Reading an antibody interface on a bacterial monooxygenase

The surface this antibody Fv covers has a helix at its center, a patch of largely greasy strand residues alongside, and charged side chains around the rim. It belongs to an antibiotic biosynthesis monooxygenase from Pseudomonadota. All structures and binding changes here come from a computer model, with nothing measured at the bench.

The target: MPAERILIVGTIRISPGSLERARPAMAAMIHASRKEPGCLAYSYAEDVIEPGLVRVTEIWESHAALSAHFASDHLRQWRESWETIGVRDRRLHAYAIGEAEET

The starting antibody: VH: QVQLVESGGGVVQPGGSLRLSCAASGFSLDDVNIHWVRQVPGKGLEWVAIIMGEFGLKYYADSVQGRFTISRDNSKKTLFLRMNSLRAEDTAVYYCAKEGVSASDKDYWGQGTLVTVSS VL: DIQMTQSPSTLSASVGDRVTITCRASQGVYDALAWYQQKPGKAPKLLIYKASNLYSGVPSRFSGSGSGTEFTLTITSLQPEDFATYYCQQLRNSYTFGQGTKVEIK

Numbering runs sequentially along each chain, without an antibody scheme. Antibody residues are marked heavy or light, and unmarked residues are the target's. At the start, heavy CDR-H2 covers the strands and F70 of the helix, while the light chain meets the loops around P37 and E61. Each design makes its swaps in the incumbent, the best design so far, and is compared with it.

The first design pairs heavy S102G in CDR-H3 with light S94G in CDR-L3, and computed binding goes up. Heavy 102, which only grazed A71, now also brushes D73 and R76, and light 94 comes just within reach of A64. Heavy L57 and light Y95 gain hydrogen bonds to H63. Glycine may let the loops settle against the helix, though neither swap can be credited alone. Both are carried forward.

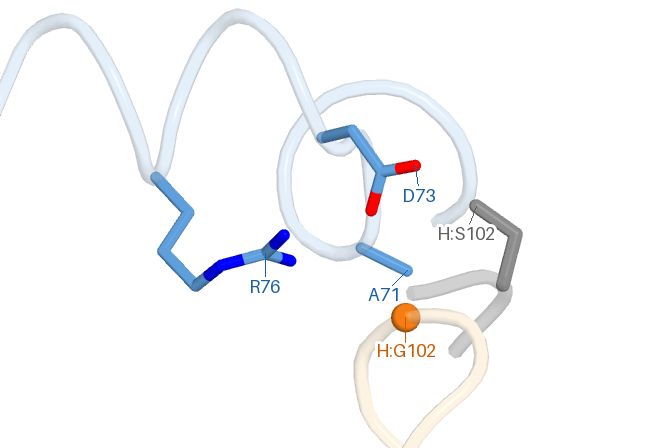
Heavy S102G near A71, D73 and R76, with the old side chain gray, the new one orange and the target blue. Throughout, dashed lines are the polar contacts of just the one model drawn; a bond that most other predictions lack is treated as absent in the text.

Heavy V101M with heavy G102E leaves computed binding about level. The methionine trades a faint touch on F70 for equally faint ones on S67, A68 and A71. The glutamate sits near the like charge of D73, with no evident net cost. The incumbent stays.

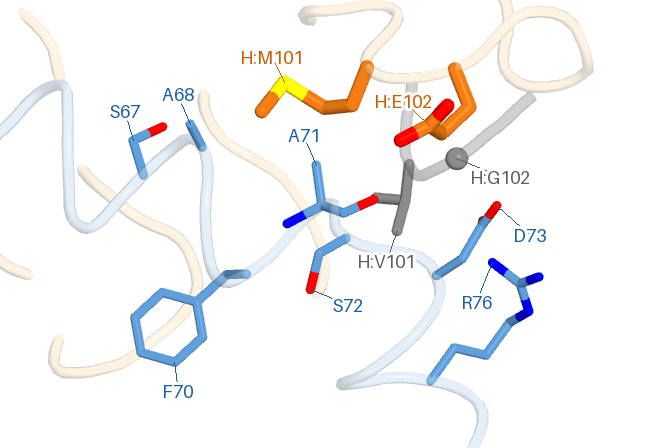
Heavy V101M and G102E beside S67, A68, F70, A71 and D73.

Combining heavy F55H with light L91I is predicted to destabilize the complex severely. Heavy F55 nestled among I8, F70, L92, H93 and A94, whereas light L91 merely skimmed A64. A polar histidine plausibly suits that greasy patch poorly, but the model cannot place this antibody reliably, and either swap could be responsible.

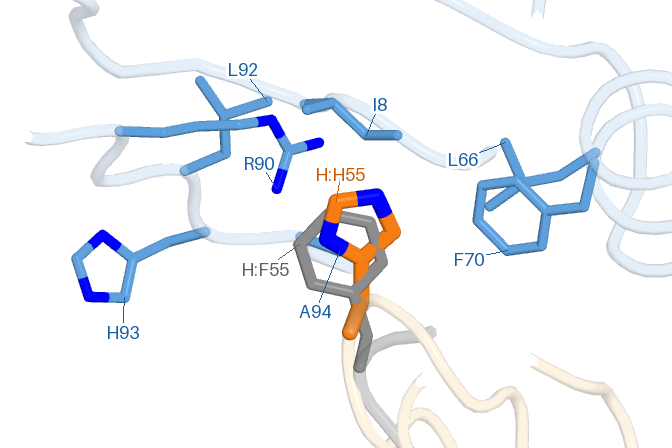
Heavy F55H among I8, F70, L92, H93 and A94.

With light G94L, computed binding drops sharply. The glycine lay just beside A64, and the leucine version has no trustworthy docked position. Perhaps this turn of CDR-L3 lacks room for a bulky side chain, or benefits from glycine's backbone freedom.

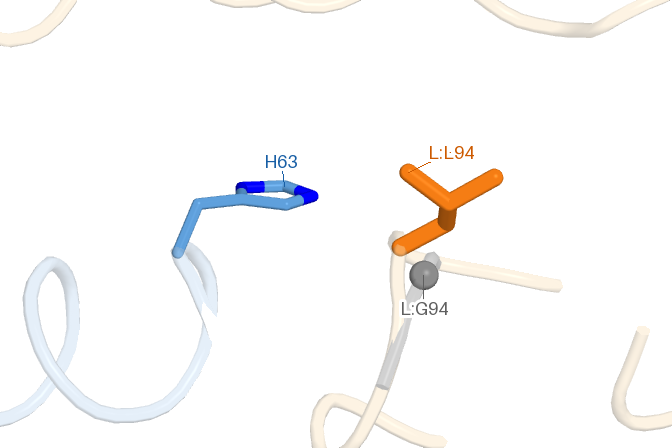
Light G94L near H63.

Next come heavy A103G and light L91S, and computed binding goes down. Heavy 103 exchanges a slight touch on D73 for a backbone-to-backbone hydrogen bond with A71, while light 91 still skims A64. These contacts do not explain the decline, and the pair is dropped.

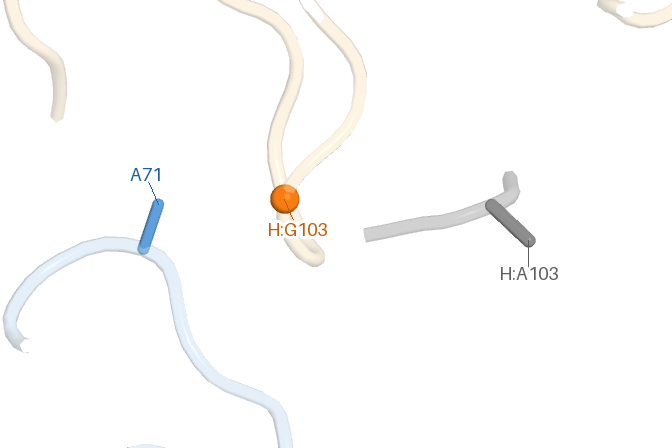
Heavy A103G next to A71.

Heavy L57F is predicted to destabilize the complex greatly. The leucine rested against I6 and A94 while its backbone hydrogen-bonded to H63. Phenylalanine touches all of them but loses that bond, suggesting that the larger ring pushes the CDR-H2 backbone out of position.

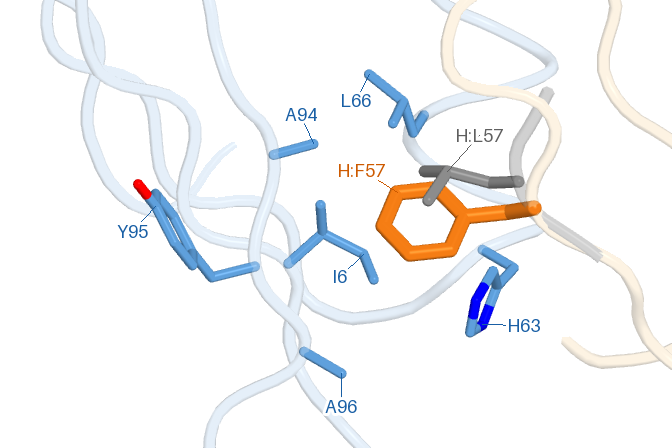
Heavy L57F beside I6, H63, L66 and A94.

Over in CDR-L1, light Y30V lowers computed binding. Tyrosine lies against P37 and E61 and hydrogen-bonds to the latter. Valine keeps only P37, presumably because it has neither the reach nor the hydroxyl to engage the glutamate.

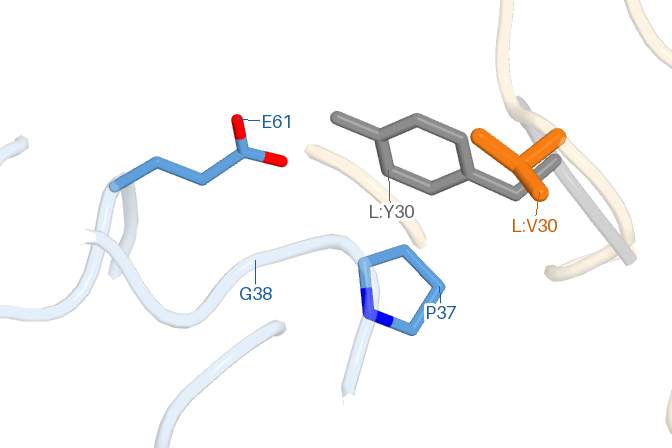
Light Y30V with P37, G38 and E61.

Computed binding also falls when light Y30L is joined by light N93Y. Leucine, like valine, holds P37 and lets go of E61. Light 93 shifts from S62 to E61, and although heavy N33 and heavy A103 pick up hydrogen bonds, heavy L57 loses its bond to H63. The incumbent holds.

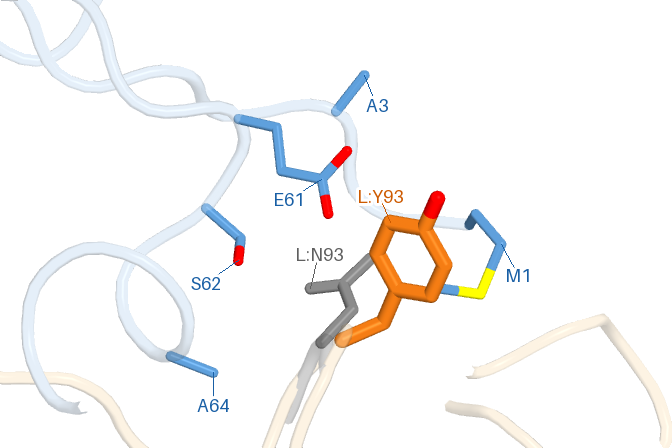
Light N93Y near A3, E61, S62 and A64.

Heavy E99M, at the base of CDR-H3, is predicted to stabilize the complex. The glutamate scarcely reached S67 and the methionine makes no lasting contact with the target, so the contacts offer no explanation. Removing a partly buried charge might steady the loop. This design becomes the incumbent.

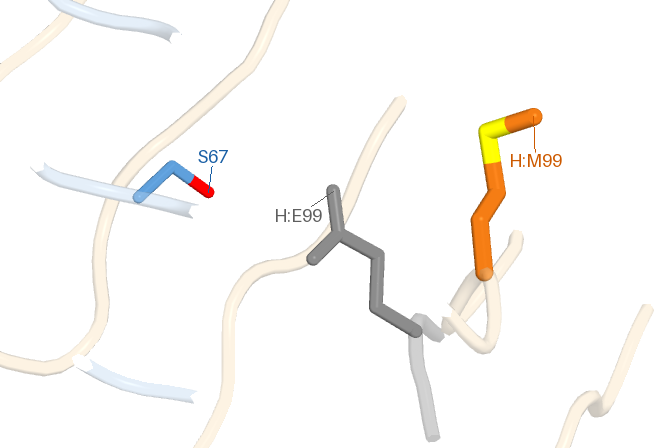
Heavy E99M near S67.

Heavy A103V makes little difference to computed binding. Neither side chain consistently meets the target in this background, so the added bulk seems to have nothing to grip. Light N93 gains a contact with S62, but the swap is not kept.

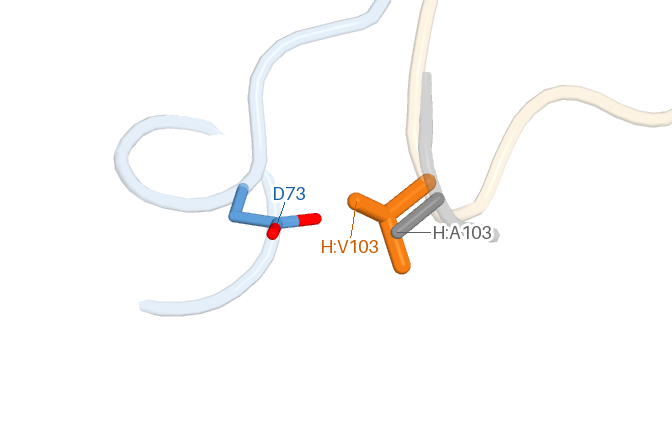
Heavy A103V near D73.

Back in CDR-H2, heavy M52W sends computed binding steeply down. Methionine lies along the helix, against H63, L66, S67 and F70. Tryptophan loses S67, and the heavy L57 backbone bond to H63 disappears as well. A flexible chain can probably follow this surface where a broad, rigid ring cannot.

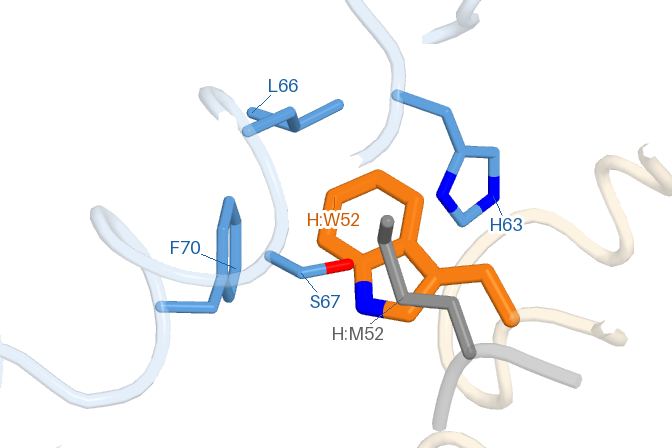
Heavy M52W against H63, L66, S67 and F70.

For heavy K106F, the prediction is a strongly destabilized complex. Neither residue engages the target, so the effect is probably indirect, perhaps through the shape of CDR-H3. Heavy Y59 gains I6 and heavy A103 gains A68, yet the hydrogen bond from heavy L57 to H63 is lost again.

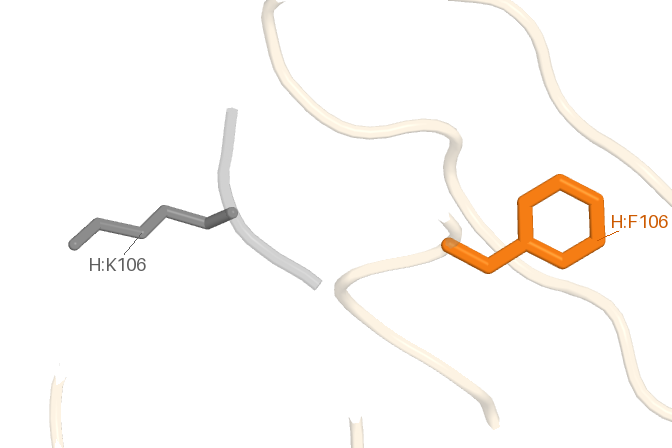
Heavy K106F, with no target residue close enough to draw.

Computed binding holds steady with heavy D105S. The aspartate only brushed A71 and the serine falls out of contact, so the charge here appears to contribute little. The incumbent is unchanged.

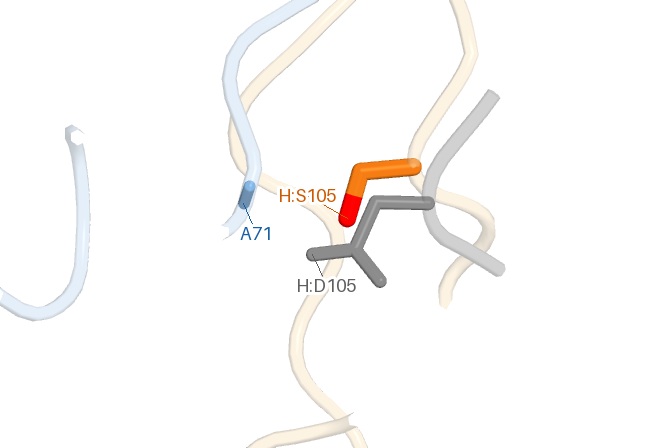
Heavy D105S near A71.

Light N93Y, now on its own, has no appreciable effect on computed binding. Tyrosine keeps the asparagine's contact with A3 and also leans on E61 and hydrogen-bonds to it, but that is not enough to replace the incumbent. The result suggests that light Y30L caused the earlier paired decline, although the background has since gained heavy E99M.

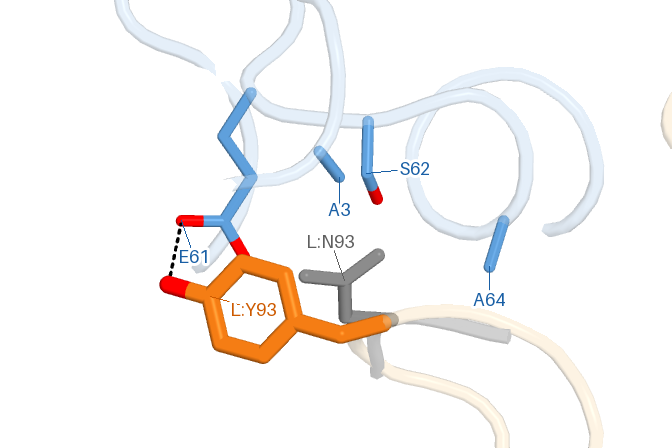
Light N93Y beside A3, E61, S62 and A64.

Heavy F55M together with heavy S104R raises computed binding. The methionine keeps L92 and H93 while releasing I8, F70 and A94. The arginine gives up the serine's hydrogen bond to R76 and only hovers near D73 and R76. Elsewhere, heavy D31 forms a salt bridge with R79, and heavy N33 now rests on S67 and bonds to its backbone. The gain may come from this resettling, and it cannot be assigned to either swap. Both enter the incumbent.

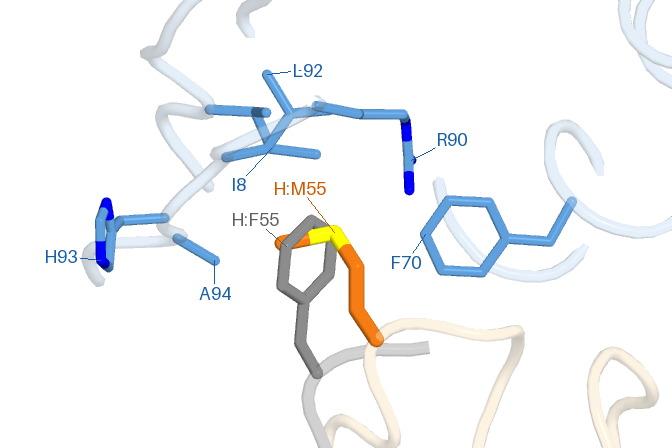
Heavy F55M with I8, F70, L92, H93 and A94.

Heavy L57G brings a large fall in computed binding. The leucine, by now against F70 and A94, gives way to a residue with no stable contact. Heavy E54 and heavy M55 move onto F70, but the salt bridge from heavy D31 to R79 breaks. Since phenylalanine also fared badly, the site seems to call for a nonpolar side chain of about leucine's size.

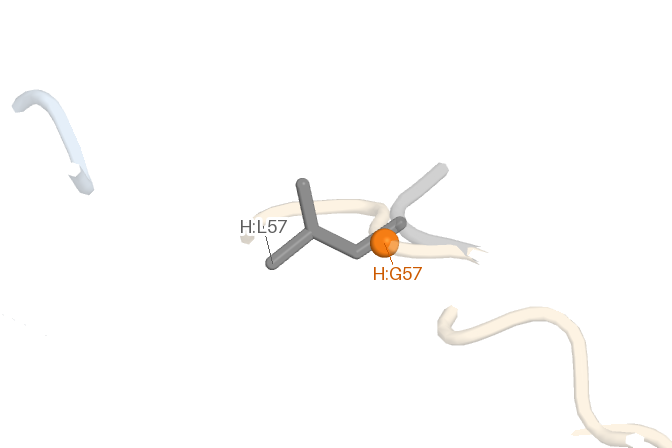
Heavy L57G, with no target residue near enough to show.

Heavy I34M plus heavy D105A leaves computed binding essentially where it was. Position 34 in heavy CDR-H1 stays clear of the target, and the alanine grazes A71 just as the aspartate did. Neither swap is kept.

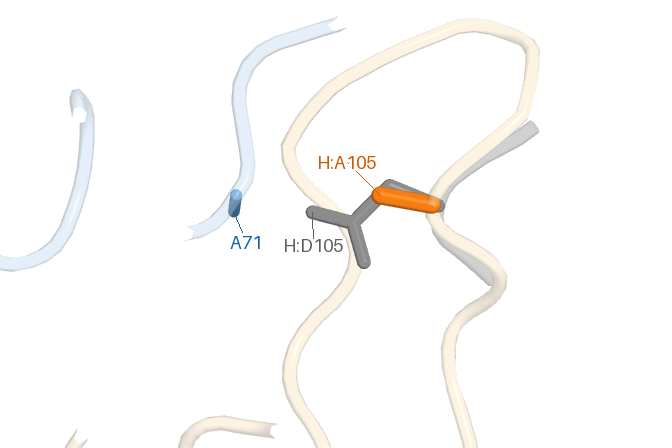
Heavy D105A near A71.

The best design overall therefore carries heavy F55M, E99M, S102G and S104R, plus light S94G. Its computed binding is far above that of the start, and the model is confident in its interface.

Its sequence: VH: QVQLVESGGGVVQPGGSLRLSCAASGFSLDDVNIHWVRQVPGKGLEWVAIIMGEMGLKYYADSVQGRFTISRDNSKKTLFLRMNSLRAEDTAVYYCAKMGVGARDKDYWGQGTLVTVSS VL: DIQMTQSPSTLSASVGDRVTITCRASQGVYDALAWYQQKPGKAPKLLIYKASNLYSGVPSRFSGSGSGTEFTLTITSLQPEDFATYYCQQLRNGYTFGQGTKVEIK

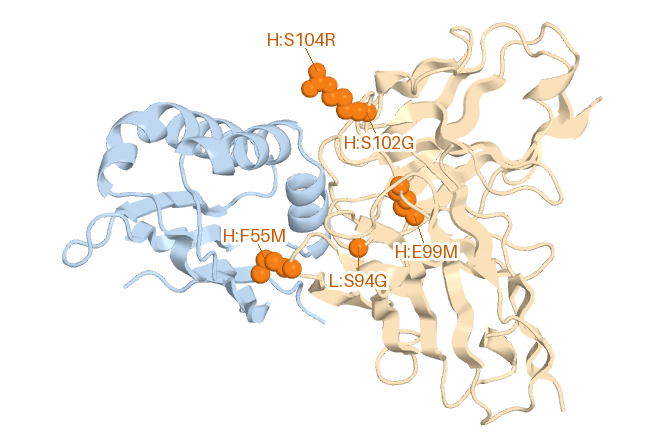
The final complex, with the target pale blue, the antibody pale orange and the side chains that differ from the start as orange spheres.

For this target, the predictions favor a closely fitted, nonpolar CDR-H2: flexible methionine at heavy 52 along the helix, leucine at heavy 57 against F70 and A94, and methionine or phenylalanine at heavy 55 over L92 and H93. Heavy Y59 and light Y95 flank H63, and heavy N33 bonds to S67. At the rim, the favored design sets acidic heavy D31 and heavy E54 against the target's arginines, R79 and R90, and meets E61 with light R92 and the tyrosine at light 30.

The predictions also prefer methionine to glutamate at heavy 99 and a very small residue at light 94, while heavy 101 to 105 tolerate several changes. They argue against big rings at heavy 52, 57 and 106, glycine at heavy 57, leucine at light 94, an aliphatic residue at light 30 and, less certainly, histidine at heavy 55.